# Side-chain changes in a minibinder against a Helicobacter DUF2147 protein

The target was a DUF2147 domain-containing protein from an unclassified Helicobacter.

Target sequence: MKIIIYLIIFAMQLFADTKINENDINGIWEIPEEIEGFASIGEIFTQDKIAHAYAFAYAKKAGDKLVPRILDDENKNANNLKGKIFLSNLEFNGKKWVNGRIYNPNNGGVYYAEAHLSQDKNTLFIKTSIDSFGIIGITLKWYRIQDTKYTPLNHDEVIMIDELKENK

Starting binder sequence: QRYPFFSDKLDFDLDREVEVVRAQIKAVEDDDGIDGGVKAAALDALRALLDEVIAFRELQAEGRARWRAAQ

In silico complex, binder last:
């Protein structure tokens, strides 16, 4: 009887889901780029229960390592987005982040966004769609950065990109 | 130059997406094997989706025009 109880307790612990909390999305994220071996570096932060993402740095991949590069005048589009929130309105529902909006400056589109974390919390899956039902779209993957050499901006300096201000 | 994480993956052919949804509506309409209540519910959902795709196409065209004007 007692041995069976211990086996049940151990089995329950082995199959317990990892708890995902509202602030688990916060941190520094590698945002992969399709252009050879580059990534944007962004921060997700939560303010008044709403999660926001902005970019603040640019990096080149050297094998498995990121080598930071400063956004400069030669990368005008990256400089135009530095410190600007392009993914916002993410609301935690106890399991995932819903009702988000993400802006694409390449085509002017504002998409619906819904995000969830991997079990180890180091991969963020962002399901984007043109429709509110989540049917026509793609899923983006962002990777958590643990490296302390990235210094995010002061949130007083971070502003909403104009296209997201229209609540669309 | 463009910011790569806003890549072509988020640049849908919206005229094509509209036609795909219209084709699905037609396929459901023409399938006499679908129960009438189920058919009506499926068509309502597909028409709501079609409305949103058309609305997105209009907003994206406006957003692109604003972006070009700001350059």
């Amino acid at each position: 009887m007692k041995i069976i109880i211990y086996l049940i307790i151990f089995a329950m612990q082995l199959f317990a889901d990892t708890k995902i909390n509202e602030n688990d999305i916060n941190g520094i994220w590698e945002i992969p780029e399709e252009i050879e071996g580059f990534a944007s570096i962004g921060e997700i932060f939560t303010q008044d229960k709403i999660a926001h993402a902005y970019a603040f740095a640019y990096a080149k991949k050297a094998g498995d390592k990121l080598v930071p590069r400063i956004l400069d005048d030669e990368n005008k589009n990256a400089n135009n987005l530095k410190g600007k929130i392009f993914l916002s309105n993410l609301e935690f529902n106890g399991k995932k982040w819903v009702n988000g909006r993400i802006y694409n400056p390449n085509n002017g589109g504002v998409y619906y966004a819904e995000a969830h974390l991997s079990q180890d919390k180091n991969t963020l899956f962002i399901k984007t769609s043109i429709d509110s039902f989540g049917i026509i779209g793609i899923t983006l993957k962002w990777y958590r950065i643990q490296d302390t050499k990235y210094t995010p901006l002061n949130h007083d300096e971070v502003i909403m990109i104009d296209e997201l201000k229209e609540n669309k | 130059q463009r910011y790569p994480f806003f890549s072509d993956k988020l640049d849908f052919d919206l005229d094509r997406e509209v036609e795909v949804v219209r084709a699905q509506i037609k396929a459901v309409e023409d399938d006499d094997g679908i129960d009438g209540g189920v058919k009506a519910a499926a068509l309502d959902a597909l028409r709501a989706l079609l409305d949103e795709v058309i609305a997105f196409r209009e907003l994206q065209a406006e957003g692109r025009a604003r972006w070009r004007a700001a350059q």

All structures and binding effects described here were inferred by computation, not observed in experiments.

1. The first mutant, L49K+E52D, altered the binder's second helix. L49 had rested against target D131 and I135, while E52 had hydrogen-bonded to target S132, including its backbone, and touched F133. Predicted binding was sharply reduced. No reliable complex emerged; a charge beside target I135 or a shorter reach toward S132 could have been responsible.

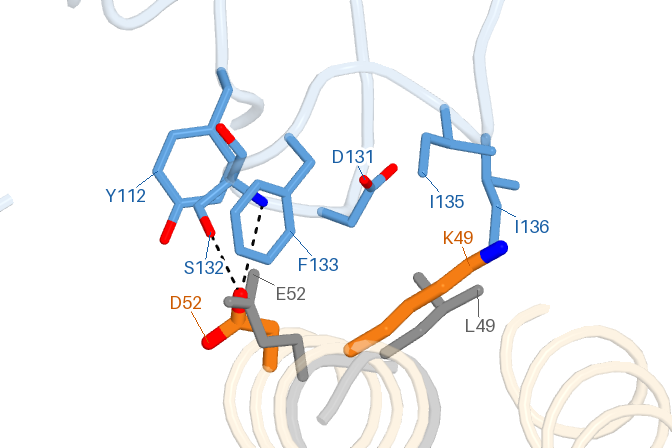
L49K+E52D near target D131, S132, F133 and I135, with old side chains in gray, new ones in orange and target residues in blue. Throughout, dashed lines are the polar contacts of just the one model drawn; the description keeps to bonds found in a majority of the models.

2. E52D+R64K shortened the same acid and replaced a helical arginine that lay against target N107. Predicted binding was essentially unchanged, and the parent sequence was retained. D52 preserved the hydrogen bonding to target S132, and K64 still met N107. This tolerance of aspartate pointed to L49K as the likelier problem in mutant 1.

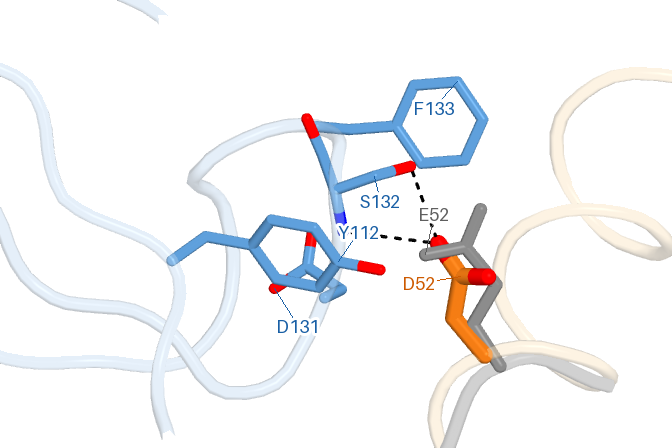
E52D beside target D131, S132 and F133.

3. D11A+E52F removed a loop aspartate that grazed target N107 and Y111, along with the acid bonded to S132. The mutant ranked far worse, without a dependable binding position. Phenylalanine cannot reproduce glutamate's hydrogen bonds, a plausible cause, although D11A may have contributed.

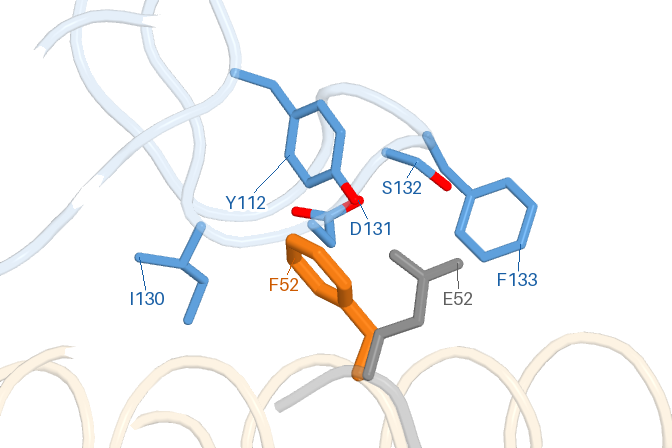
E52F, overlaid on the parent's pose, near target D131, S132 and F133.

4. L10F+E52F paired that phenylalanine with a change in the binder's N-terminal loop, where L10 lay against target Y111, I138 and L140 and made backbone hydrogen bonds to N107 and Y111. The pair was predicted to destabilize the complex severely. Its placement was uncertain, and the recurrence of E52F made that change the leading suspect.

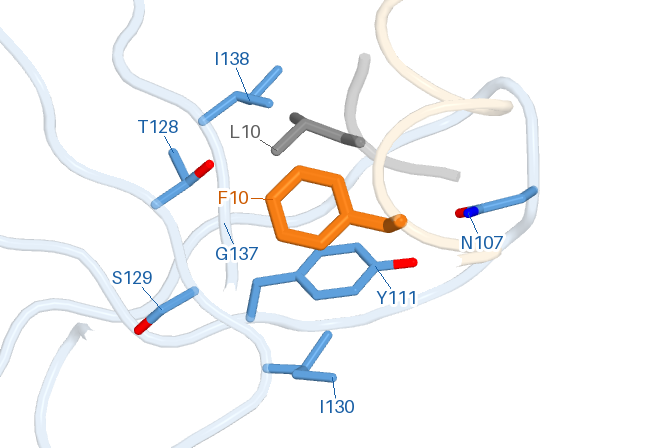
L10F near target N107, Y111, T128 and I138.

5. In F12M+E52I, the loop ring touching target Y111, I130, I136 and G137 became methionine, and the S132 partner became isoleucine. This mutant came out far behind in the prediction. No credible pose was found, consistent with position 52 needing a polar group, though the lost ring could also have mattered.

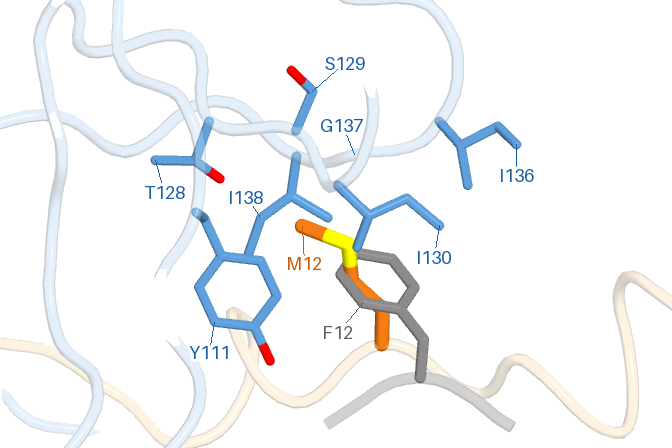
F12M among target Y111, I130, I136 and G137.

6. F5G+A45F removed a loop ring lying on target S40 and F86 and added one in the second helix, where A45 had no lasting target contact. Predicted binding was improved, and the mutant became the parent sequence. F45 settled against target F133 and I135, G5 only brushed I31, P32 and E33, and binder L10 gained a backbone hydrogen bond to target N104. Added hydrophobic burial or a freer loop could explain the gain.

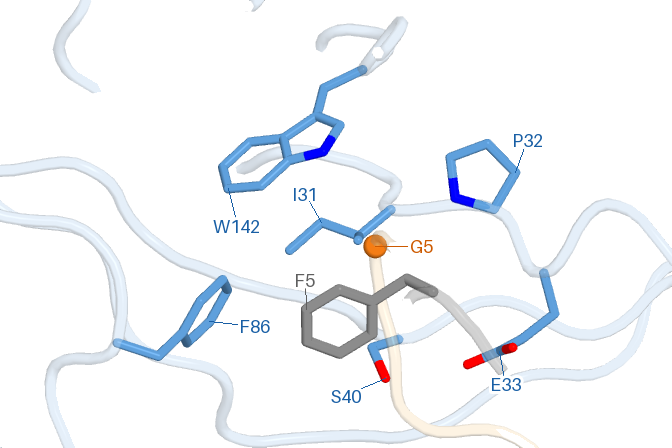
F5G near target I31, P32, E33, S40 and F86.

7. Y3V+E52Y replaced a loop tyrosine touching target L81 and the glutamate that met D131, S132 and F133. The changes were expected to hurt greatly. The binder had no well-defined position. Tyrosine has a hydroxyl, but its bulky ring probably could not place it where the carboxylate had been; the effect of Y3V was not separable.

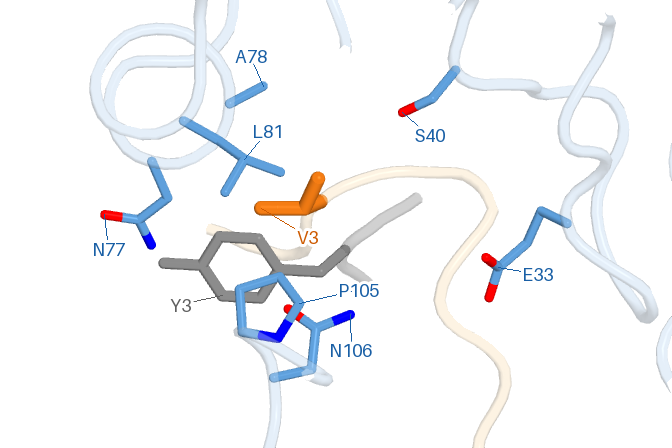
Y3V near target N77, A78, L81 and N106.

8. L49M+V53K changed neighboring helix positions: L49 contacted target D131, F133, I135 and I136, and V53 contacted I130. The mutant ranked much worse and yielded no trustworthy complex. Methionine is a mild substitute for leucine, so burying lysine against target I130 seemed the more probable cause.

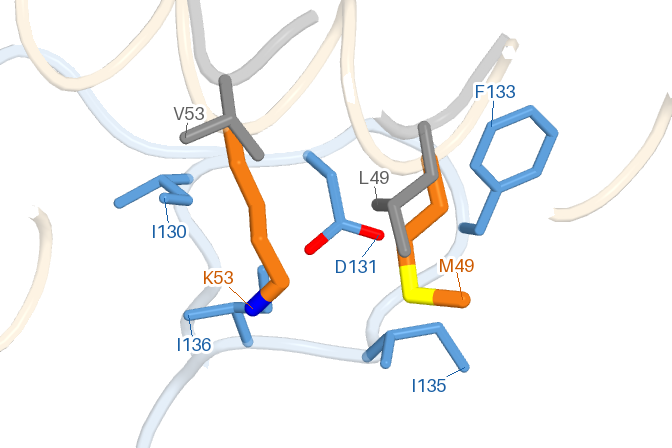
L49M+V53K, overlaid on the parent's pose, near target I130, D131, F133, I135 and I136.

9. L49Y+Q60E enlarged the same leucine and put a charge on a helical glutamine that skimmed target N107 and Y111. Predicted binding was strongly reduced, with no convincing pose. Tyrosine may have crowded the space beside target D131 and I135, or the new acid may have been poorly accommodated.

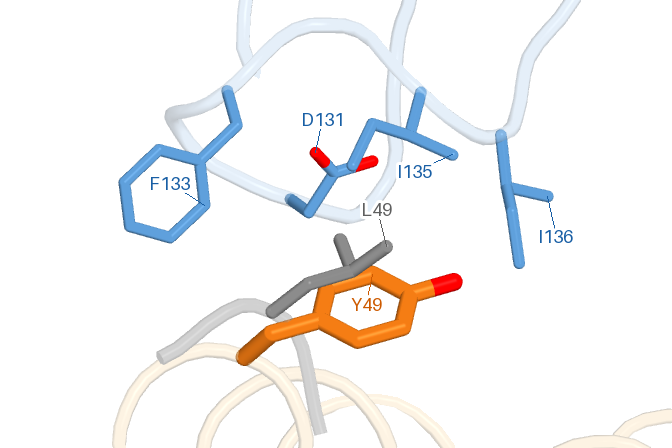
L49Y beside target D131, F133, I135 and I136.

10. Q24N+G63N changed a first-helix glutamine without persistent target contact and a second-helix glycine that grazed target G108. The mutant came out far ahead in the prediction and became the parent sequence. N24 still made no steady contact, and N63 only brushed target G108 and V110. Binder R2 gained contact with target I35 and binder Q60 hydrogen-bonded to the N107 backbone, but other contacts disappeared. These shifts did not explain so large a gain; replacing glycine may have steadied the helix.

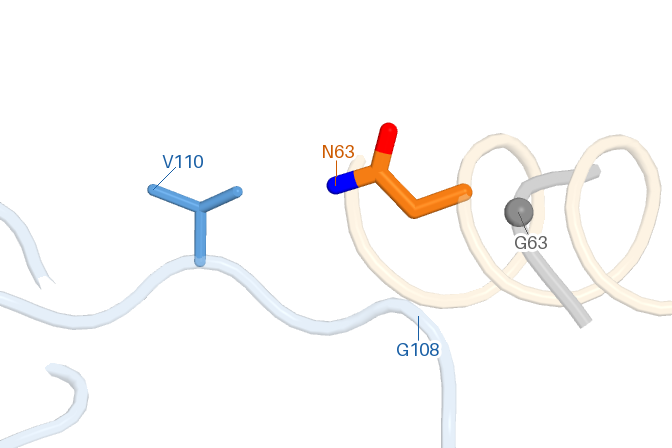
G63N beside target G108 and V110.

11. F6Q+L49G removed the loop ring nestled against target F86 and I102 through P105, plus the leucine on D131, F133 and I135. This was predicted to destabilize the complex greatly. No reliable arrangement remained, presumably because hydrophobic packing was stripped from separate parts of the interface.

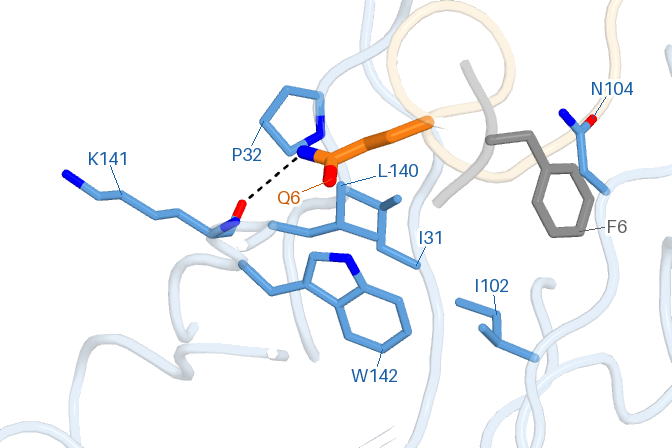
F6Q near target I31, P32, I102, N104 and L140.

12. L10F+V53L enlarged L10, then touching target Y111 and I138, and V53, touching I130. The mutant ranked far worse. It nevertheless held a defined pose: F10 also reached target N104, T128 and L140, and L53 reached I136. However, position 10 exchanged its backbone bond to target Y111 for one to N107, binder K9 left target I138, and binder L49 left target I135. The extra bulk may have displaced neighboring residues.

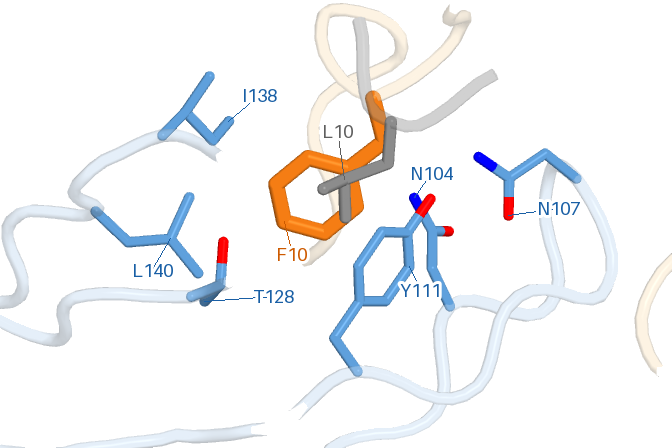
L10F among target N104, Y111, T128, I138 and L140.

13. E17I+N63A replaced a first-helix glutamate resting on target I136 and the asparagine near G108 and V110. Predicted binding was greatly reduced. I17 still touched target I136 and A63 skimmed G108, while binder F12 and L49 lost target I136 and I135, respectively. Since alanine favors helices, simple helix stabilization looked less convincing for mutant 10. Asparagine itself might matter, but E17I confounded the comparison.

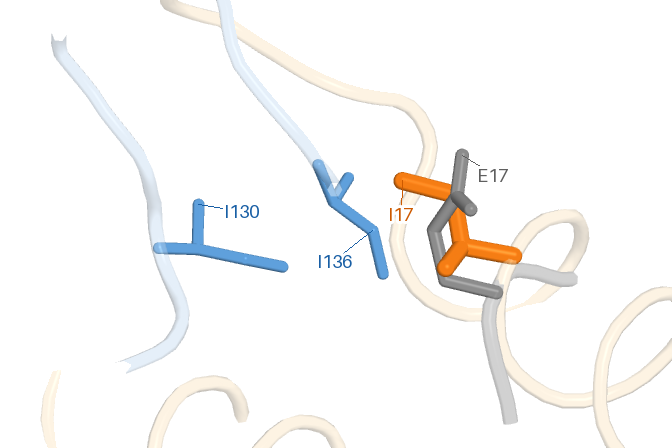
E17I beside target I130 and I136.

14. S7K+K26R changed a loop serine in slight contact with target E34, N104 and I138, and a first-helix lysine with no steady contact. The pair was expected to help and was carried into the parent sequence. K7 lay along target P105 and N106 and made a backbone hydrogen bond to N104, while R26 formed no stable contact. Binder L10 regained its bond to target N104, and binder D11 bonded to target N107, suggesting a better-seated loop.

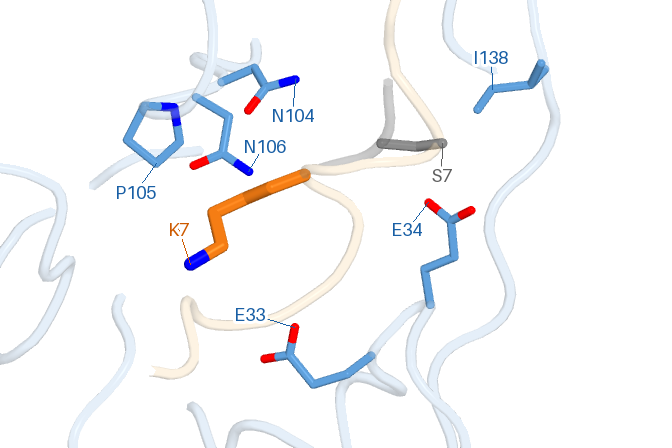
S7K near target E34, N104, P105 and N106.

15. L10W+E52M replaced the leucine set against target Y111, T128 and I138 and the glutamate bonded to S132. The mutant fell far behind in the prediction and could not be placed with confidence. An oversized ring and the missing carboxylate were both plausible causes, in keeping with earlier mutants.

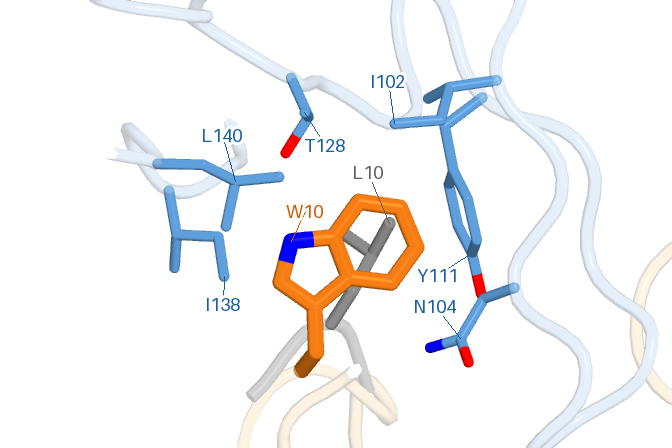
L10W among target N104, Y111, T128, I138 and L140.

16. F45M+Q71H exchanged the ring on target F133 and I135 and the terminal glutamine that brushed A78 and N79. It ranked worse. H71 touched target A78, and M45 kept F133 but lost I135, suggesting that a ring covered this patch better.

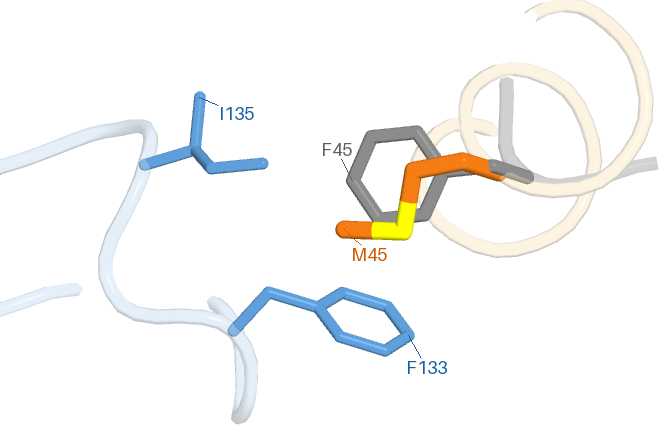
F45M beside target F133 and I135.

17. D8S+F12M changed a loop aspartate that bonded to target N106 and sat near the like-charged E34, plus the ring on target Y111, I130, G137 and I138. Predicted binding was reduced. S8 hydrogen-bonded to target E34 instead of N106, M12 retreated to I136, and binder K7 lost its bond to target N104. These losses apparently outweighed any relief of charge repulsion.

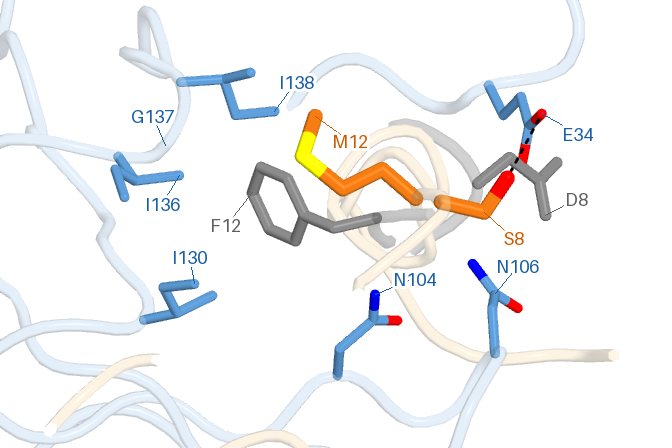
D8S+F12M near target E34, N106, I130, I136 and I138.

The best design was mutant 14, carrying F5G+S7K+Q24N+K26R+A45F+G63N. It ranked far better than the starting binder, and its interface was predicted with confidence.

Final binder sequence: QRYPGFKDKLDFDLDREVEVVRANIRAVEDDDGIDGGVKAAALDFLRALLDEVIAFRELQAENRARWRAAQ

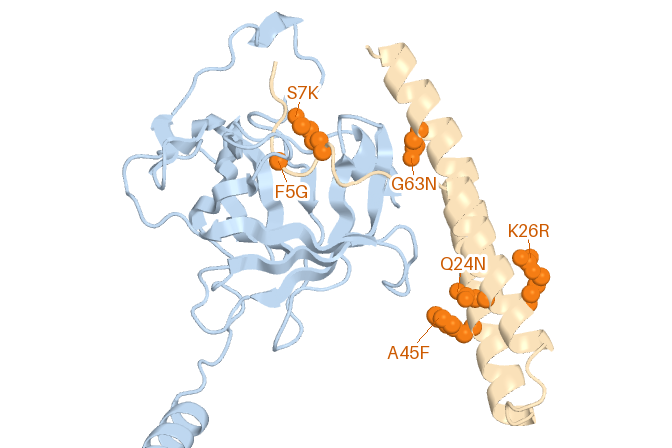
The final complex, with the target in pale blue, the binder in pale orange and side chains that differ from the start as orange spheres.

The predictions favored a binder that gripped this target with both a loop and a helix, although paired changes left individual contributions uncertain. In the loop, they favored aromatic F6 against target F86 and I102, moderately sized L10 against Y111, T128 and I138, and aromatic F12 against Y111 and I130. Backbone hydrogen bonds from binder K7 and L10, with polar contacts from D8 and D11, secured target N104, N106, N107 and Y111 in the model.

On the helix, the preferred pattern was a ring at position 45 over target F133 and I135, leucine at 49 against D131 and I135, and compact valine at 53 beside F56, both against target I130. Position 52 favored glutamate or aspartate bonded to target S132, and asparagine at 63 was worth retaining, for unclear reasons. The predictions argued against hydrophobic or aromatic residues at 52, lysine at 49 or 53, extra bulk at 10, 49 or 53, and removing the rings at 6, 12 or 45.